Side-chain changes in a minibinder against an HTH cro/C1-type domain-containing protein

The target is an HTH cro/C1-type domain-containing protein with this sequence: MAKTLSTLTEALLETADDMHSVGLMGDDTYRKITVRHLGPDAPPTAAPITPDEIRGVREEAHLSQAALAKYLNLTTGYVSQLERGTKQAKGPALALLNVIRRKGIEVVQ

The minibinder starts from this sequence: MSEEEKMRLIMEIVMYYLGKIEKSKTYRDHRFYMNLFAIELFSQPYLSFKEKQKGVEMFFEGLEEIDRRRNQ

Predicted complex (target, then binder):
């Protein structure tokens, strides 16, 4: 049974979710907070995105690598590297990719 | 602004709102000051997105410390 969280803990978790969802909090910081208060087995709300998931997001949106690169303010070559796994998505690109993955193509309309 | 001036500004904002939260007792007041922190930090004209993210990180480290100390 989950124990009732303190008023401070409840507030900080909701605020962290808000800030993480809009990309203002990085994945490392968010994971540290959620693990501390919800435990290591709690499902992550913003998991790292895999190369296959990046390609899936792009193909589901019917975008070329060049088009996706423009949306993310990246080069086409960098998007290719992300999809091949030779680079890892970080920072704002990771946040936006996770938003698109979670909410689908509607988020860009 | 220099990098030192930006960090000082971030720390000043962080510490101000952490102080308000430390003195507050209700969920509503906690959320109120956390939201005001976000508004003030993101309204800063000379801080980059990464610098604002750093401020968020510092703020939450402070919240965790308050939570830890208060649960004695």
């Amino acid at each position: 049974m989950a124990k009732t969280l303190s008023t401070l803990t409840e507030a900080l978790l909701e605020t962290a979710d808000d800030m993480h969802s809009v990309g203002l909090m990085g994945d490392d910081t968010y994971r540290k907070i959620t693990v501390r208060h919800l435990g290591p087995d709690a499902p992550p709300t913003a998991a790292p995105i895999t190369p296959d998931e990046i390609r899936g997001v792009r193909e589901e949106a019917h975008l070329s690598q060049a088009a996706l690169a423009k949306y993310l303010n990246l080069t086409t070559g960098y998007v290719s590297q992300l999809e091949r796994g030779t680079k890892q998505a970080k920072g704002p690109a990771l946040a936006l990719l996770n938003v698109i993955r979670r909410k689908g193509i509607e988020v860009v309309q | 602004m220099s990098e030192e001036e930006k960090m000082r500004l971030i720390m000043e904002i962080v510490m101000y709102y952490l102080g308000k939260i430390e003195k507050s007792k209700t969920y509503r007041d906690h959320r109120f000051y956390m939201n005001l922190f976000a508004i003030e930090l993101f309204s800063q004209p000379y801080l980059s997105f990464k610098e604002k993210q750093k401020g968020v990180e510092m703020f939450f480290e402070g919240l965790e410390e308050i939570d830890r100390r208060r649960n004695q």

Nothing here rests on binding measurements; every structure and effect is a prediction.

What does Phe49Tyr + Glu57Asp, in the binder's third helix, do to the starting design? Predicted binding is stronger. Phe49 lies against target Leu24, whereas tyrosine, with its added hydroxyl, hydrogen bonds to the backbone of target Gly23. The shorter Asp57 bonds to target Thr29, which glutamate only grazes. Binder Gln53 also moves its hydrogen bond from the target backbone at Gly23 to Leu24, and binder Ala38 meets target Met19. Either change could be responsible. This variant becomes the template, the best design so far, on which further changes are made.

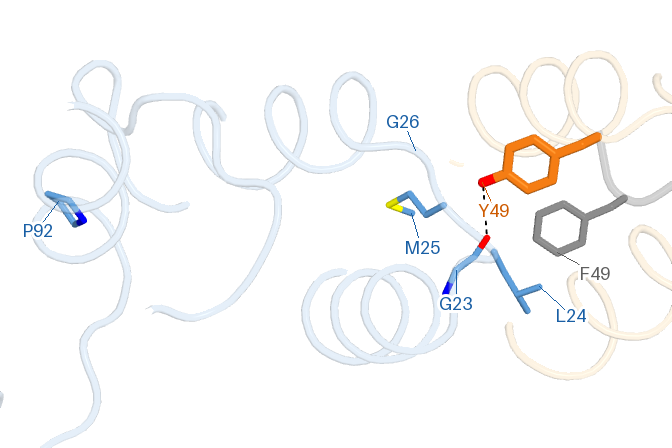
Phe49Tyr is shown with the old side chain in gray, the new one in orange and target residues, including Gly23 and Leu24, in blue. In every panel, a dashed line is a polar contact in that particular model; only those that persist from model to model count as bonds in the text.

How does Asn35Met, in the second helix, fare? Predicted affinity falls, and the template stays as it is. Asn35 skims target Thr15, while methionine finds no lasting partner. Binder Ala38 and Gln53 lose their recently gained contacts, so the cost may come from a small rearrangement across the interface.

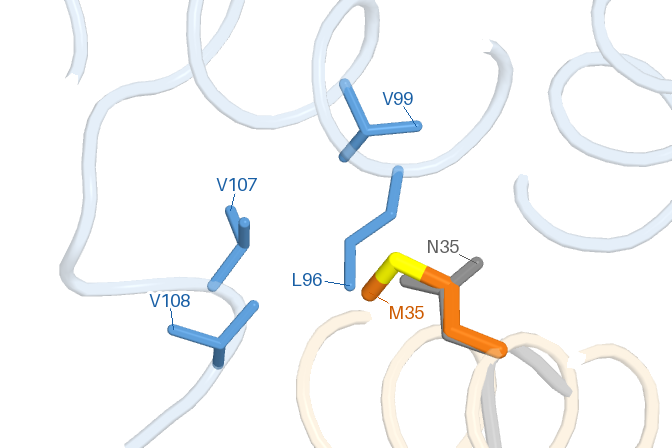
Asn35Met appears with target Leu96, Val99, Val107 and Val108.

What follows from Asp57Asn + Leu63Phe in the third helix? Predicted binding is far weaker, and the pair is dropped. In the template, Asp57 bonds to target Thr29 and Leu63 rests on target Leu12. The variant cannot be placed reliably on the target. Losing the negative charge or crowding Leu12 with a ring could each be to blame.

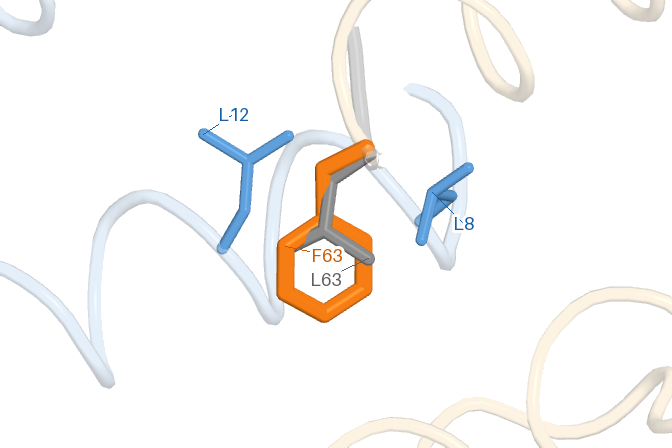
Leu63Phe is drawn beside target Leu8 and Leu12.

And Asp67Phe, near the end of that helix? It is predicted to impair binding and is not kept. Asp67 hydrogen bonds to target Ser6 and Thr9 and touches Leu8. Phenylalanine exchanges all of this for contact with target His37. Its ring cannot make those hydrogen bonds, which suggests that this site suits a polar group.

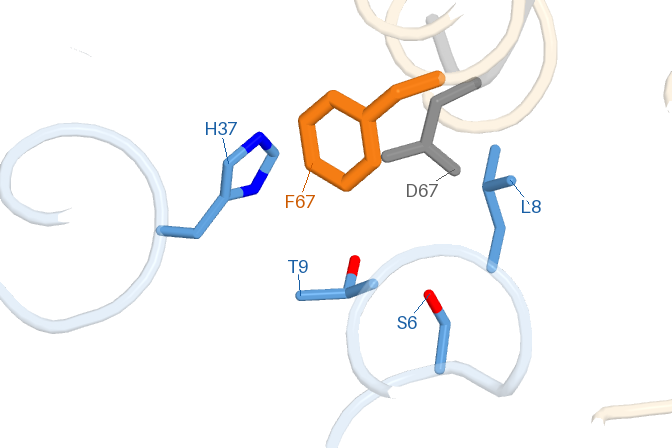
Asp67Phe is shown among target Ser6, Leu8, Thr9 and His37.

What happens with His30Phe in the second helix? Predicted affinity rises, and the change joins the template. Histidine sits against target Thr7 and Leu8; phenylalanine keeps these neighbors and reaches target Ala11 too. A larger, less polar ring probably covers this mostly nonpolar patch better, even though the backbone of binder Lys25 loses its hydrogen bond to Thr7.

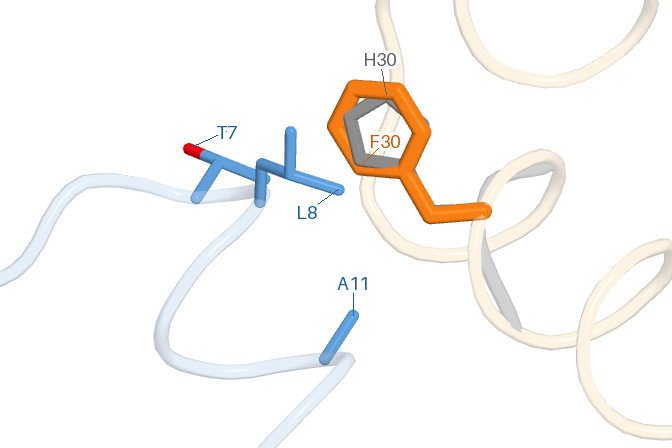
His30Phe appears with target Thr7, Leu8 and Ala11.

What is the effect of Lys54Phe in the third helix? Predicted binding is about the same, so lysine stays. Neither side chain keeps in touch with the target, and the added ring apparently has nothing to cover.

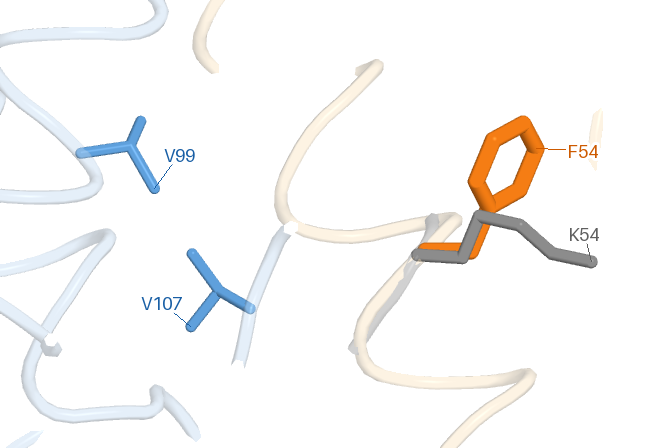
Lys54Phe is drawn with target Val99 and Val107.

How about Met7Phe + Arg68His, near opposite ends of the binder chain? Predicted affinity hardly moves, and neither change is adopted. Both positions, in the first and third helices respectively, lack a consistent target partner before and after.

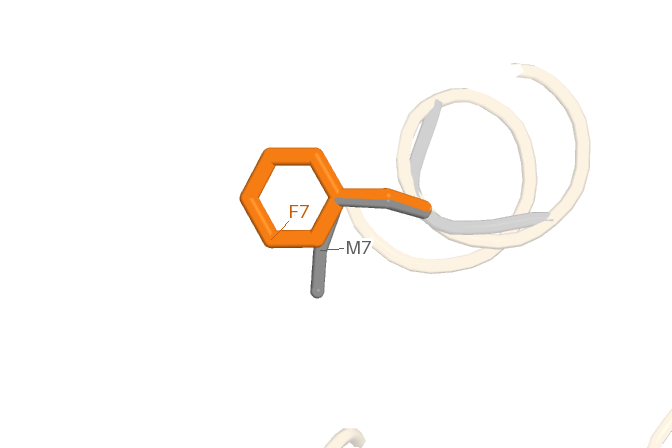
Met7Phe is shown with no target residue close enough to draw.

What does Glu64Phe + Asp67Glu do in the third helix? The pair is predicted to improve binding, and both changes enter the template. Glu64 forms a salt bridge with target Arg36 and a hydrogen bond with target His37. Phe64 instead spreads over target Lys32, Ile33, Arg36 and His37, and its backbone bonds to Arg36. Glu67, a carbon longer than aspartate, takes over the salt bridge and the His37 bond while still holding target Thr9 and lying against Leu8 and Leu12. The longer acid plausibly frees position 64 for nonpolar packing, although neither change is tested alone.

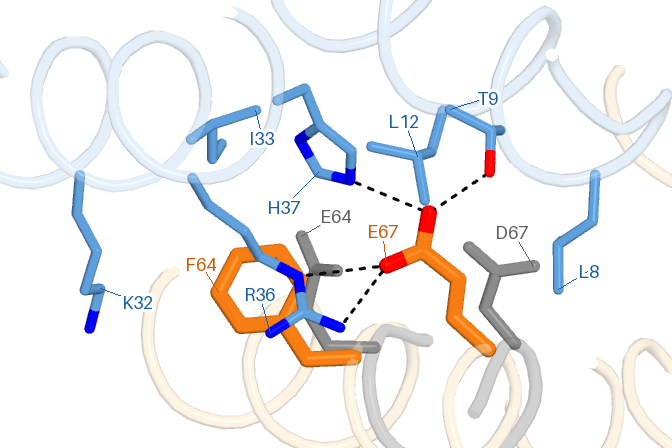
Glu64Phe + Asp67Glu is shown with target Leu8, Thr9, Leu12, Lys32, Ile33, Arg36 and His37.

Where does Phe32Arg, in the second helix, lead? It leaves predicted binding essentially unchanged and is set aside. Although its neighbors at binder positions 30 and 31 engage the target, position 32 makes no persistent contact with either a ring or a positive charge.

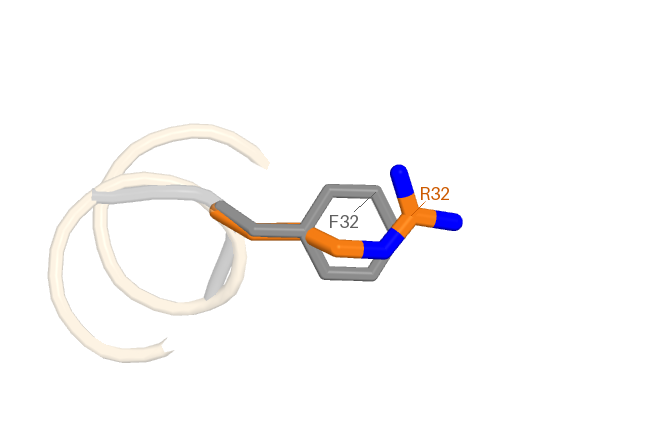
Phe32Arg appears without any nearby target residue.

And what of Tyr16Lys in the first helix? Predicted affinity holds roughly level, so the template keeps tyrosine. Neither residue settles against the target, which fits the lack of an effect.

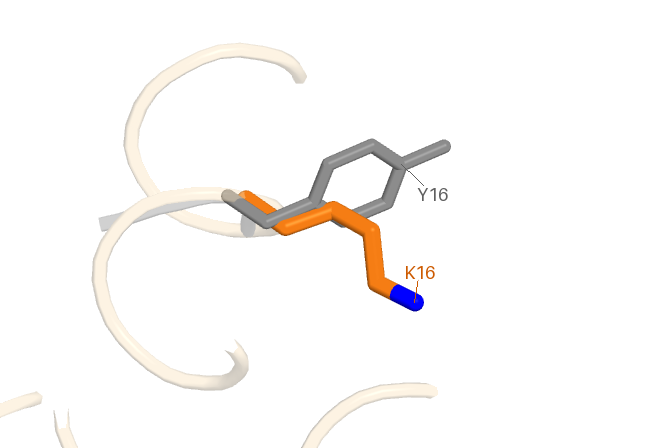
Tyr16Lys is drawn with no target residue in range.

What comes of Phe30Arg + Arg31Tyr, side by side in the second helix? Predicted affinity falls sharply, and the template stands. Phe30 covers target Thr7, Leu8 and Ala11, while Arg31 lies along target Ala11 and Glu14, hydrogen bonds to Thr15 and forms a salt bridge with Asp18. No dependable arrangement emerges for the variant. It likely suffers from putting charge on a nonpolar patch, removing the partner of Asp18, or both.

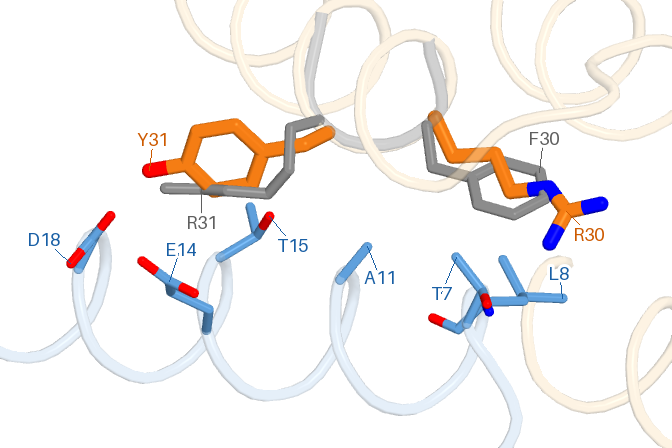
Phe30Arg + Arg31Tyr is shown with target Thr7, Leu8, Ala11, Glu14, Thr15 and Asp18.

How does Ile21Leu + Phe30Tyr compare? Predicted binding is much the same, and the pair is not carried forward. Tyr30 covers target Thr7, Leu8 and Ala11 just as phenylalanine does, suggesting that the shared ring is what counts. In the first helix, Leu21 gives up only isoleucine's glancing contact with target Leu8.

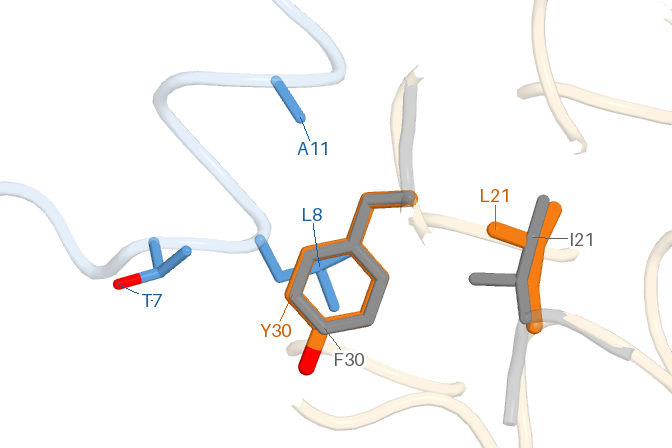
Ile21Leu + Phe30Tyr appears beside target Thr7, Leu8 and Ala11.

What if the change there is Ile21Arg? This is predicted to impair binding severely, so isoleucine remains. The variant's position on the target is uncertain, and the faint contact of Ile21 with target Leu8 cannot explain so large a loss. Since leucine seems tolerated, a nonpolar residue here may help hold the binder's own helices together.

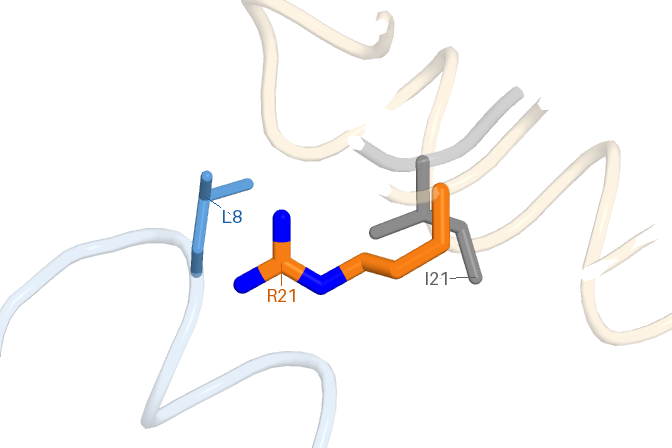
Ile21Arg is drawn with target Leu8.

What does Phe60Leu do in the middle of the third helix? Predicted binding is much weaker, and the change is discarded. Phe60 spans a hydrophobic surface formed by target Leu12, Ala16, Met19, Met25 and Ile33, but leucine reaches only Leu12 and Ile33. The binder shifts, its Val56 leaves the target methionines, and its Phe64 leaves Ile33. Leucine is hydrophobic too, but apparently too small for this site.

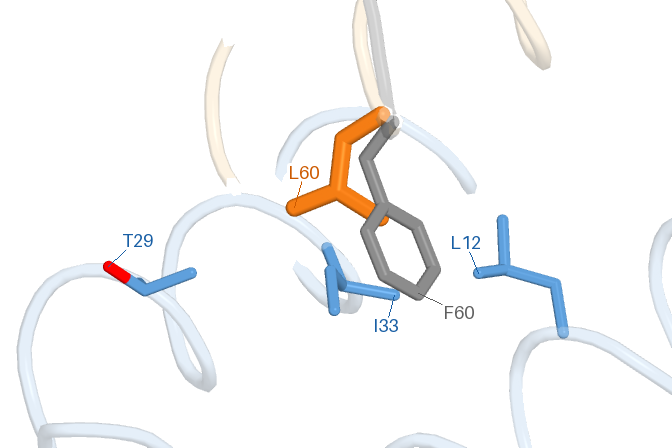
Phe60Leu is shown among target Leu12, Thr29 and Ile33.

How does Asp57Tyr fare, a helical turn away? Predicted affinity falls, so aspartate is retained. In the current template, Asp57 hydrogen bonds to target Thr29 and forms a salt bridge with target Lys32. The bulky, neutral tyrosine only brushes them. The binder moves, and its Glu61 and Phe64 also lose Lys32. A compact acid seems better matched to this polar spot.

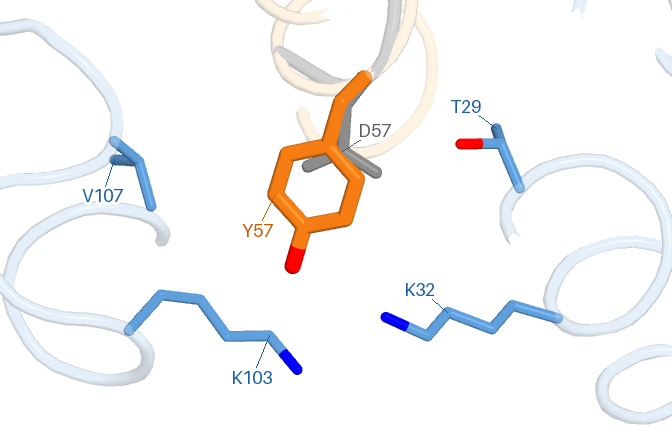
Asp57Tyr appears with target Thr29, Lys32, Lys103 and Val107.

What happens with Gln53Leu, earlier in the same helix? Predicted binding is stronger, and leucine goes into the template. Gln53 hydrogen bonds to the target backbone at Leu24 and Gly26 and touches Met25. Leucine gives up the bonds and nestles against both Leu24 and Met25. Burying these nonpolar loop residues may be worth more than hydrogen bonds that water could also supply.

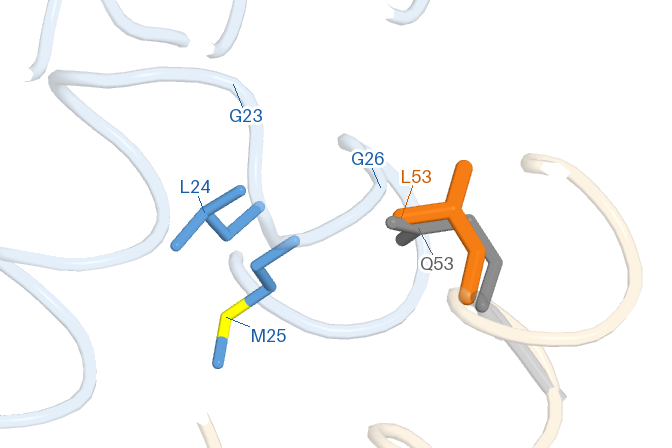
Gln53Leu is drawn beside target Gly23, Leu24, Met25 and Gly26.

And Arg31Asn + Phe42Tyr in the second helix? The pair is predicted to impair binding and is left out. The short, neutral Asn31 loses the salt bridge to target Asp18 and the hydrogen bond to Thr15, scarcely reaching the target. Tyr42 keeps phenylalanine's contact with target Leu24 and adds a bond to its backbone, while binder Ala38 loses target Met19. Removing the arginine is the likelier cause, though no variant isolates it.

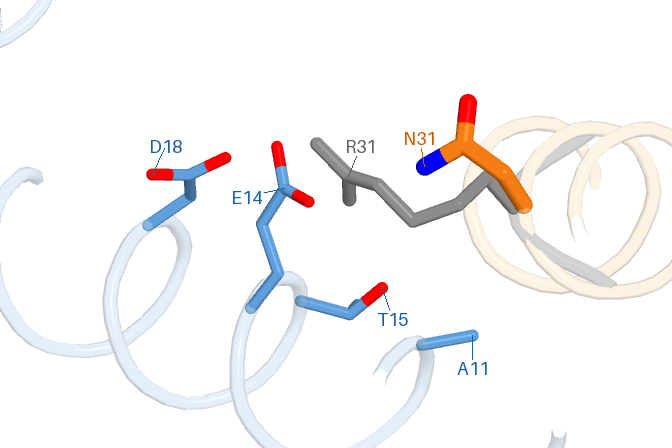
Arg31Asn is shown with target Ala11, Glu14, Thr15 and Asp18.

The best design overall carries His30Phe + Phe49Tyr + Gln53Leu + Glu57Asp + Glu64Phe + Asp67Glu, and its predicted binding is far stronger than that of the starting design. Its sequence is: MSEEEKMRLIMEIVMYYLGKIEKSKTYRDFRFYMNLFAIELFSQPYLSYKEKLKGVDMFFEGLFEIERRRNQ

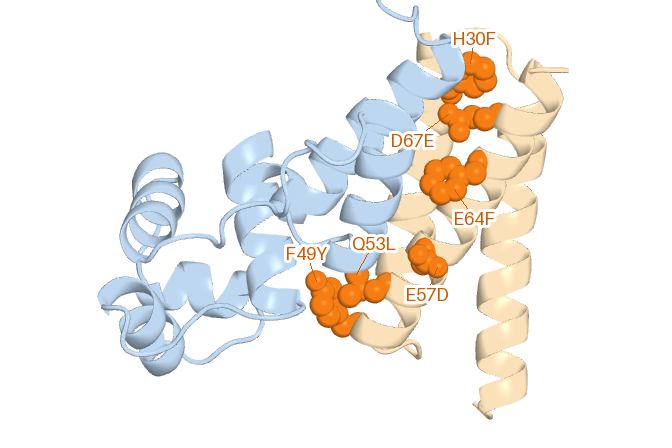
The whole final complex shows the target in pale blue and the binder in pale orange, with side chains that differ from the start as orange spheres.

What, then, does this target want from a binder? The predictions favor a hydrophobic face on the second and third helices. It centers on a large ring at binder position 60, with a six-membered aromatic ring at 30 over target Thr7, Leu8 and Ala11, and leucine at 53 against target Leu24 and Met25. Binder Met34, Phe42, Val56 and Leu63 fill out this surface. Phe64 and Tyr49 are favored too, though each only as part of a pair.

Around that face, the predictions favor matched charges: binder Arg31 for target Asp18, a short acid at 57 for target Thr29 and Lys32, and glutamate at 67 for target Thr9, Arg36 and His37. They argue against shrinking the side chain at 60, replacing the acids at 57 or 67 with rings, and placing arginine at 21 or methionine at 35, and probably against giving up Arg31. The changes tried away from the interface, at binder positions 7, 16, 32, 54 and 68, bring no predicted gain.